Q: What chemical problem does this site on the DUF3558 domain-containing protein from Chryseolinea pose?

A: Its strands place acidic and basic side chains close to aromatic ones, with a greasy helix nearby. A binder has to cover nonpolar surface while finding partners for the charges it meets. All structures and binding effects here are computed predictions, not experimental measurements.

Q: Here is the target: MTKYMFILMMLSLFGFEERNAVRKNFFECVSQADAERILGLPAKETDHSSEENNGVSRFECTFTATENAGPDKISHLYYIYEQYKSPDLAHQAYQGILSSNTGMTGQKQVDTIGDESWLHTDNENFELLIFRKNNHMVRVKINKLTDKTSLPELMNVMSRMAATL

And here is the starting design, an 80-residue minibinder: SLIRVVESDIEETKAKLREAKKPADKKLLRIYISLLKKYHRILKSIDENGDFGGLTEEEVKRFLKRLQRVMAKVAFTPGL

A model of the two together, with the target as the first chain:
């Protein structure tokens, strides 16, 4: 029964939200399949939110791996989409994020995704990709990298999203 | 085990707190540690007693939602 309670709690934590609703816009999250390709592990959506503040629409979602890739480690994929009133405002927000990371090692301008894009990784614990396309900005962060985490899949999923936006 | 994952996350977050410089980052990390410790207590109660340590199922769901929201905020905070 204690093990059964853990299973129920894990399902509550990981399987909370149904992502196949027909009314969802493609940019509100990544698909579970795409999240699993990036993480290299089975995963479930464990959080989502939406809000509008000062003319900025924001959607967030989180996927959590349902298998450990090593002792004491669970990987997460965090996603943020924001829609700004104009490309100039989105660019300003993008630059604000870059300036907040000034001086940190492992930053690389990518330029192949959207209008501008940037990758930040320590190659050990996390990967963060940010792009802007027109008045849209998207951020994806993978926490707790494993030998199964795929940067190529992250780049591919984000390229497809940027091309469609 | 999930209990061990949470213990590891607590220690990792304490290390980040020791190195954080901005007051807002320190405050966020203290909140996160507090939530991780509560999660640890809930998981221990499930494991040892088969219950939520005095919480209802709905209280646990609300707590997990808040924990997930704080985890996301930490994940997107520069330098953390």
């Amino acid at each position: 029964m204690t093990k059964y309670m853990f299973i129920l709690m894990m399902l509550s934590l990981f399987g909370f939200e149904e992502r196949n609703a027909v009314r969802k816009n493609f940019f509100e999250c990544v698909s579970q399949a795409d999240a699993e390709r990036i993480l290299g592990l089975p995963a479930k959506e464990t959080d989502h939110s939406s809000e509008e503040n000062n003319g900025v629409s924001r959607f967030e979602c989180t996927f959590t791996a349902t298998e450990n890739a090593g002792p004491d480690k669970i990987s997460h994929l965090y996603y943020i989409y924001e829609q700004y009133k104009s490309p100039d405002l989105a660019h300003q927000a993008y630059q604000g994020i870059l300036s907040s990371n000034t001086g940190m090692t492992g930053q690389k301008q990518v330029d192949t995704i959207g209008d501008e894009s940037w990758l930040h990784t320590d190659n050990e614990n996390f990967e963060l990709l940010i792009f802007r396309k027109n008045n849209h900005m998207v951020r994806v962060k993978i926490n707790k990298l494993t030998d199964k985490t795929s940067l190529p899949e992250l780049m591919n999923v984000m390229s497809r999203m940027a091309a469609t936006l | 085990s999930l209990i061990r994952v949470v213990e590891s996350d607590i220690e990792e977050t304490k290390a980040k707190l020791r190195e954080a410089k901005k007051p807002a980052d320190k405050k966020l990390l203290r909140i996160y540690i507090s939530l991780l410790k509560k999660y640890h207590r809930i998981l221990k109660s499930i494991d040892e007693n088969g219950d939520f340590g005095g919480l209802t199922e709905e209280e646990v769901k609300r707590f997990l939602k808040r924990l997930q929201r704080v985890m996301a905020k930490v994940a997107f905070t520069p330098g953390l």

How do they meet?

A: On binder helix 1, V5 rests against target D72 and I74, while D9 and E12 form salt bridges with target K144. On helix 3, K65 and R69 pair with target D47, and R69 also reaches target E60. Further along, binder F76 nestles among target Y78, I80, L128 and their neighbours.

Q: What happens in the first trial, Q68R on helix 3?

A: It is predicted to weaken binding greatly. Binder Q68 lies against target D47, so arginine might seem a natural partner, but the variant cannot be placed reliably and no contacts explain the loss. The starting design remains the current lead.

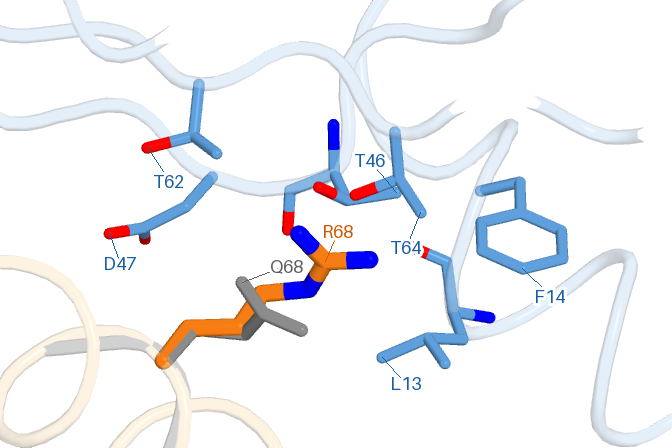
Q68R overlaid on the earlier pose near target F14, D47 and T62, with the old side chain gray, the new one orange and target residues blue. Dashes in these pictures mark polar contacts in a single prediction; the text counts only contacts that most of the models share.

Q: And A72V, a turn further along?

A: Computed binding goes up. Valine touches target Y78 as alanine does, and binder M71 now reaches that ring too. The larger side chain probably fills the space beside the tyrosine better. A72V is carried forward into the current lead.

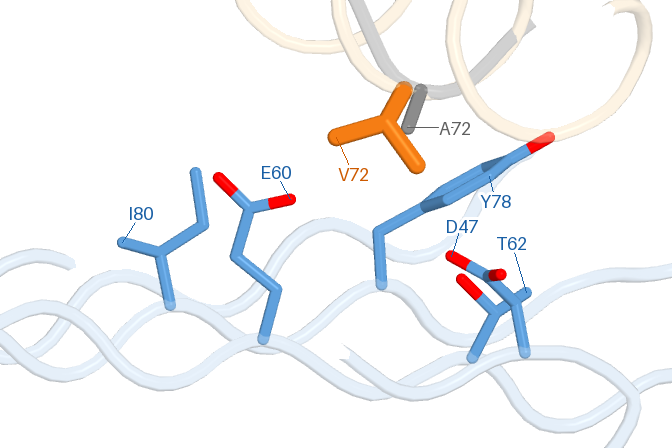
A72V with target D47, E60, T62, Y78 and I80.

Q: How does D9F/L43V/D47Y/P78D fare?

A: Computed binding falls steeply, and the pose shifts. Binder F9 gives up the salt bridge to target K144 and only grazes H76. In the binder's tail, P78 lies against target S100 and N101, whereas D78 hydrogen-bonds to S100 and touches M104. Binder positions 43 and 47, on helix 2, make little or no contact either way. The lost charge pair may matter, but no replacement can be singled out.

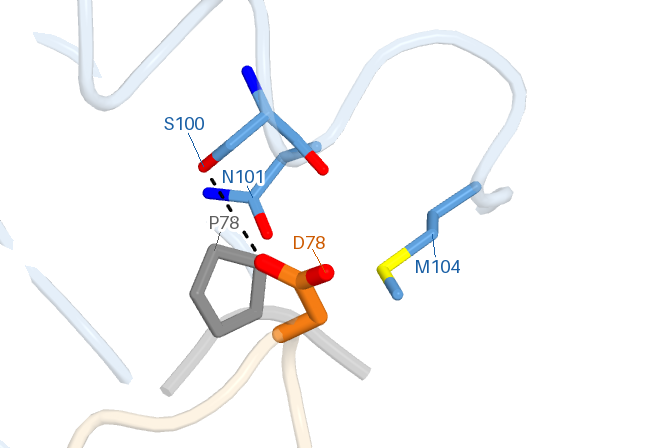
P78D with target S100, N101 and M104.

Q: What about M71Q on helix 3?

A: Predicted binding is essentially unchanged. Methionine leans on target H76 and Y78, while glutamine keeps only Y78 and adds a hydrogen bond to it. The polar contact may offset the lost packing. The current lead keeps methionine.

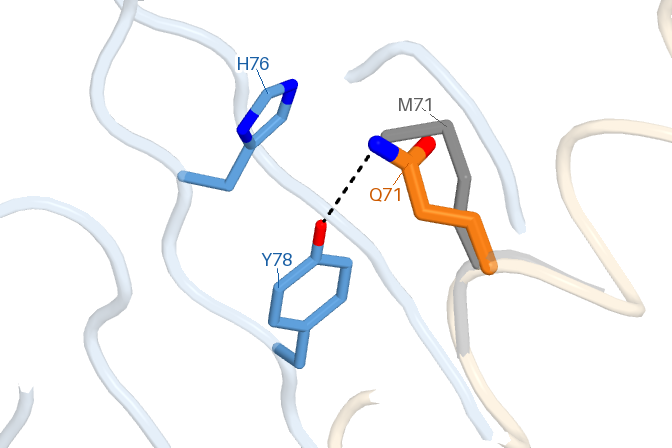
M71Q with target H76 and Y78.

Q: What comes of D9W/Y39W/I46M/R69H?

A: The set is predicted to weaken binding sharply. Binder W9 trades the bridge to target K144 for contact with H76. Binder H69 loses arginine's bridges to target D47 and E60 and its hydrogen bond to S49. On helix 2, W39 sits more closely on target M10, and M46 keeps isoleucine's contacts with target F6 and M10. The added packing seems a poor exchange for the charge pairs, though the four effects cannot be separated.

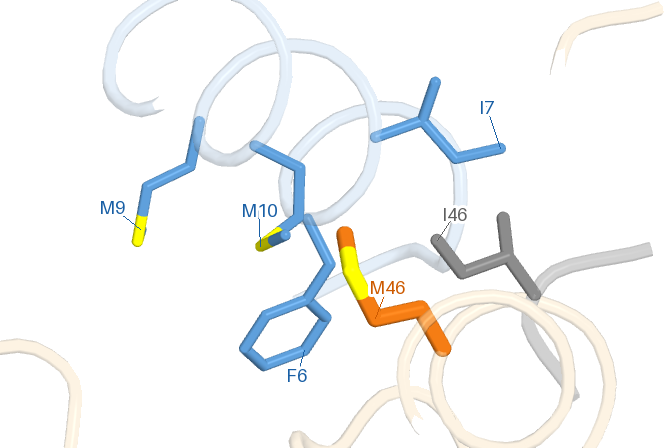
I46M with target F6, I7, M9 and M10.

Q: What does V5N do on helix 1?

A: Computed binding goes down. Asparagine keeps valine's contact with target I74 but loses D72. Elsewhere, binder I46 gains target M9, while binder L64 leaves target F14 and binder R69 loses its bridge to target D47. A polar amide may fit this target loop less well than a compact nonpolar group.

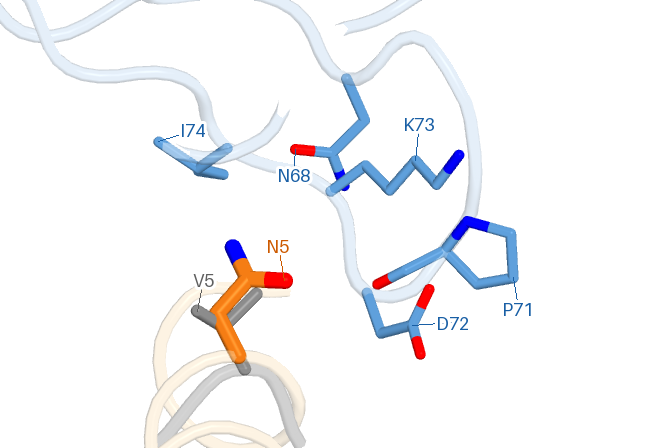
V5N with target N68, D72, K73 and I74.

Q: How does E12R/Q68R/M71Q/F76L compare?

A: It is predicted to weaken binding severely. No dependable pose emerges, so only the old contacts offer clues. E12R puts a positive charge where the binder pairs with target K144, and F76L removes the ring lodged among target Y78, I80 and L128. The other two replacements alter side chains lying against target F14 and D47 (position 68) and H76 and Y78 (position 71). Since Q68R is costly alone in the starting design, there are several suspects.

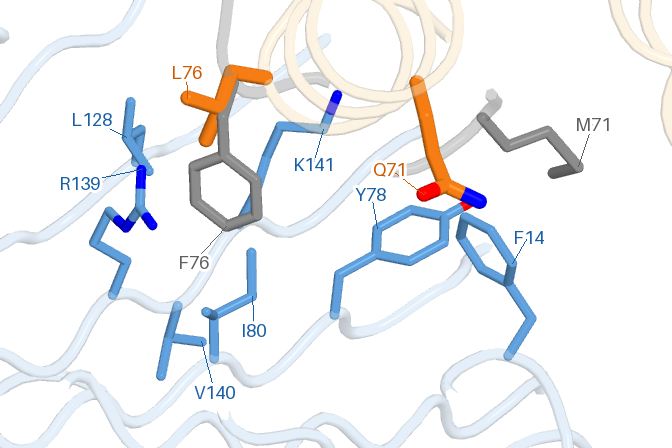
F76L and M71Q with target Y78, I80, L128, R139 and K141.

Q: And V5R, back on helix 1?

A: Computed binding drops a long way. Arginine still touches target I74 but loses valine's contact with D72, and the binder's neighbouring R4 leaves that aspartate too. No salt bridge forms at position 5, which suggests that a nearby opposite charge is not enough without suitable geometry.

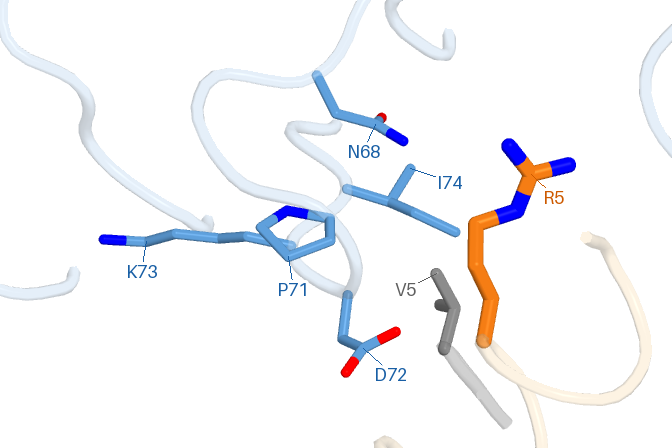
V5R with target N68, D72, K73 and I74.

Q: What follows from R66E/Q68R/M71Q/V72R, all on helix 3?

A: This combination is predicted to strengthen binding, and all four replacements enter the current lead. Where valine touches only target Y78, binder R72 keeps that contact, forms salt bridges with target D47 and E60, and hydrogen-bonds to T62. Binder R68 stays on target D47 but leaves F14, and binder Q71 stays on target Y78 but leaves H76. Position 66 has no lasting contact before or after.

Nearby, binder K65 regains its links to target D47 and the H48 backbone, and binder F76 picks up target V140. Binder R69 lets go of target D47 and S49, and binder L64 of target F14. The network around R72 is a plausible source of the gain, though nothing isolates it. The contacts do not explain why Q68R is tolerated here, but its effect seems to depend on its neighbours.

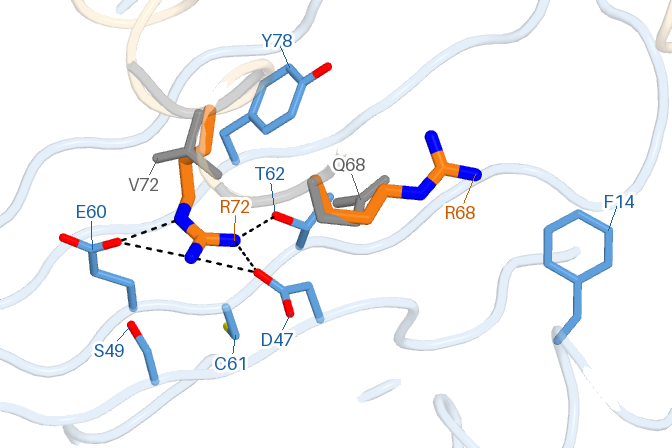
V72R and Q68R with target F14, D47, E60, T62 and Y78.

Q: What is the result of D9N/D47T/A75M/G79Y?

A: Computed binding goes down, and the binder adopts a different pose. Its neutral N9 loses the bridge to target K144, and its position 47 no longer brushes target M1 and F6. On helix 3, M75 keeps alanine's contact with target Y78 and its backbone hydrogen bond to K141. In the tail, Y79 lies against target M104, D122 and F126, where glycine only skims M104. That extra surface apparently fails to offset the other changes, and the current lead stands.

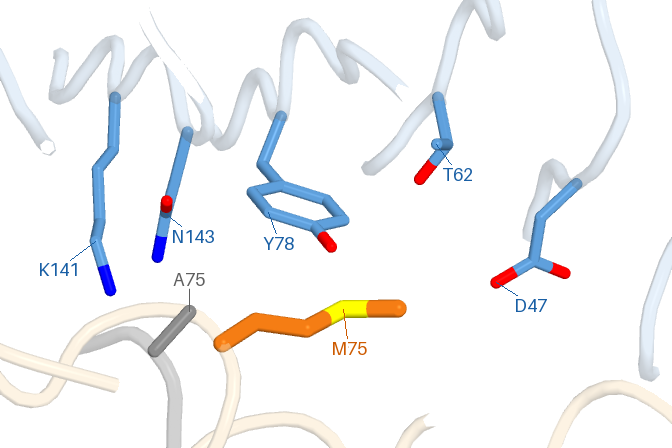
A75M with target Y78, K141 and N143.

Q: What about K65Y on helix 3?

A: It is predicted to weaken binding markedly. Tyrosine preserves the hydrogen bond to the backbone of target H48 but loses lysine's packing and salt bridge with target D47. As this is a single replacement, it is good evidence that a flexible, positive side chain suits the spot.

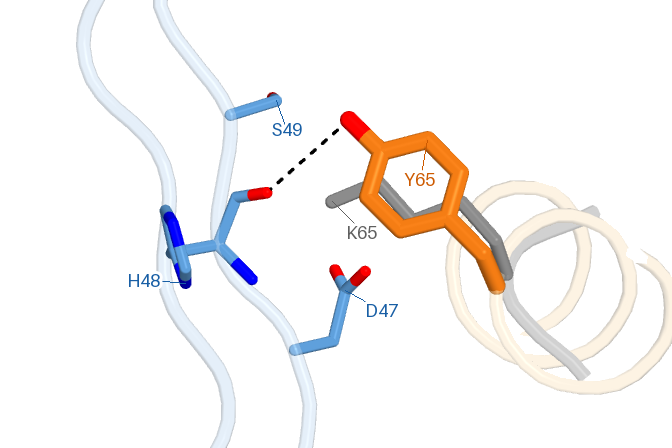
K65Y with target D47, H48 and S49.

Q: How does I46Y/K61V/R72K/P78N turn out?

A: Computed binding goes down steeply, with a shift in pose. Binder K72 still pairs with target D47 and E60, but lacks arginine's packing against E60 and Y78 and its hydrogen bond to T62. Along the target's greasy helix, binder position 46 moves from F6 and M9 to L8, and position 61 from F16 to M10. Binder N78 hydrogen-bonds to target N101 but leaves S100. Binder K65 also loses its salt bridge and hydrogen bond, and Q71 its contact with target Y78. Charge alone may not replace arginine's broad, flat end, although the other replacements could equally be responsible.

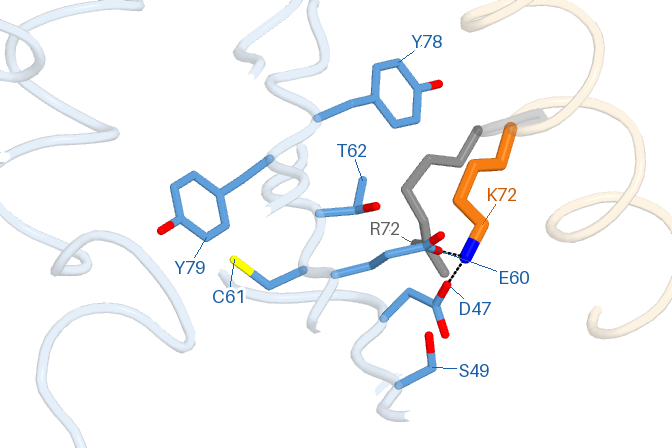
R72K with target D47, E60, T62 and Y78.

Q: And V5Y/K61V/R68F/F76Q?

A: Together they are predicted to weaken binding greatly. The binder sits differently, and none of the four new side chains holds a stable contact. Position 5 loses target D72 and I74, position 61 loses F16, position 68 loses D47, and position 76 leaves its whole pocket. Polar glutamine is probably a poor substitute for an enclosed aromatic ring, but its share of the loss is unknown.

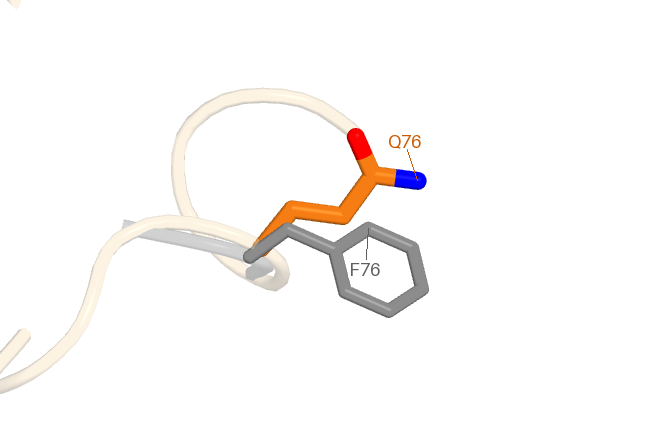
F76Q with the old binder overlaid on the new pose, where no target residue is near enough to be drawn.

Q: What does A75F do on helix 3?

A: Computed binding falls sharply. Alanine sits against target Y78, with its backbone close enough to hydrogen-bond to target K141. The variant has no trustworthy placement, so crowding by the rigid ring is only an inference. Flexible methionine keeps both contacts in the earlier trial, although that design is also predicted to bind less well.

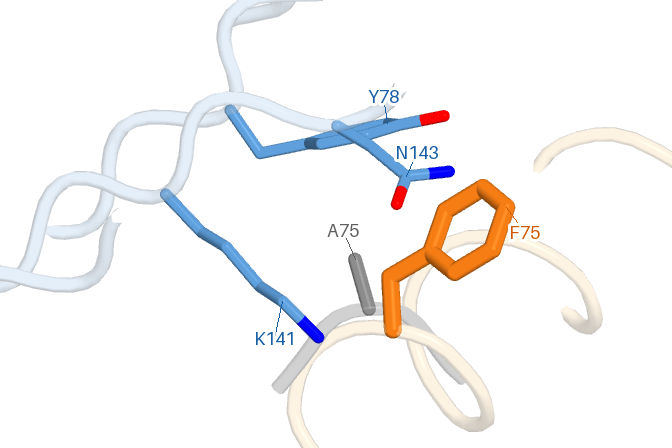
A75F with target Y78, K141 and N143.

Q: What happens with V5H on helix 1?

A: It is predicted to weaken binding. Histidine retains valine's contacts with target D72 and I74, adds K73 and hydrogen-bonds to N68, so the contacts do not account for the result. Stripping water from a polar ring may cost more than the new interactions return.

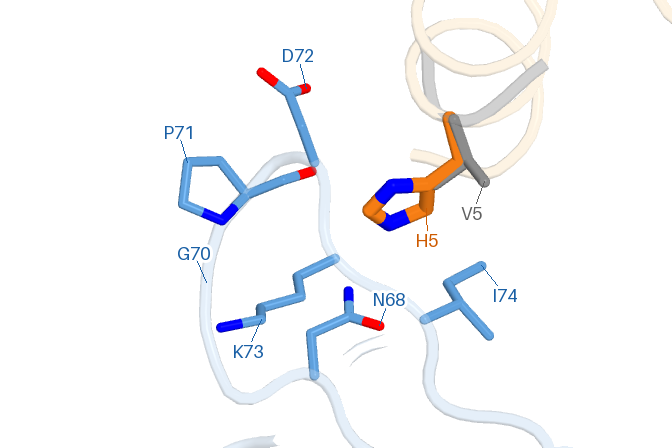
V5H with target N68, D72, K73 and I74.

Q: Which design is best overall?

A: It is the one carrying R66E/Q68R/M71Q/A72R relative to the start, with position 72 having passed through valine. It is predicted to bind far more strongly than the starting design, and its interface is modelled with confidence.

Its sequence is: SLIRVVESDIEETKAKLREAKKPADKKLLRIYISLLKKYHRILKSIDENGDFGGLTEEEVKRFLKELRRVQRKVAFTPGL

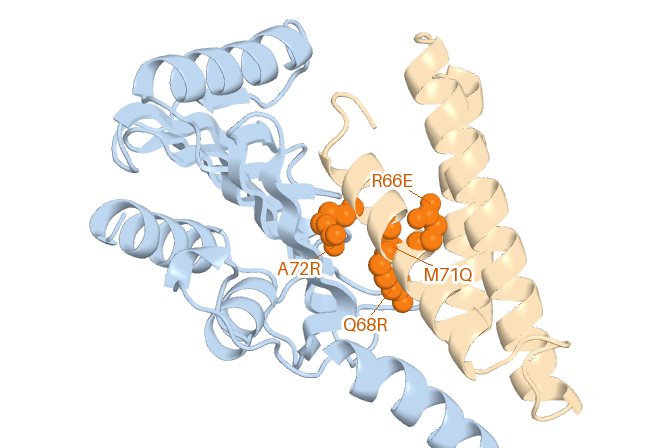
The whole final complex, with the target pale blue, the binder pale orange and the side chains that differ from the start as orange spheres.

Q: So what does this target want from a binder?

A: The predictions favor a helix that offers positive side chains to target D47 and E60 while covering Y78. On the binder, that means lysine at 65 and, in the best combination, arginine at 72, which reaches both acids and the ring. They favor keeping a small alanine at 75 and phenylalanine in the pocket at 76, while 71 accepts methionine or glutamine. On helix 1, compact valine at 5 outperforms asparagine, arginine and histidine, and the acids at 9 and 12 pair with target K144. Nonpolar binder residues, including L43, I46, F52, V60 and L64, cover the target's greasy helix.

The predictions disfavor a bulky ring at 75, larger or polar groups at 5, and trading a salt bridge for an aromatic side chain. Replacements at 9, 12 and 76 also look risky, though they appear only in combinations. Arginine at 68 is favored only alongside the other helix 3 replacements in the best design.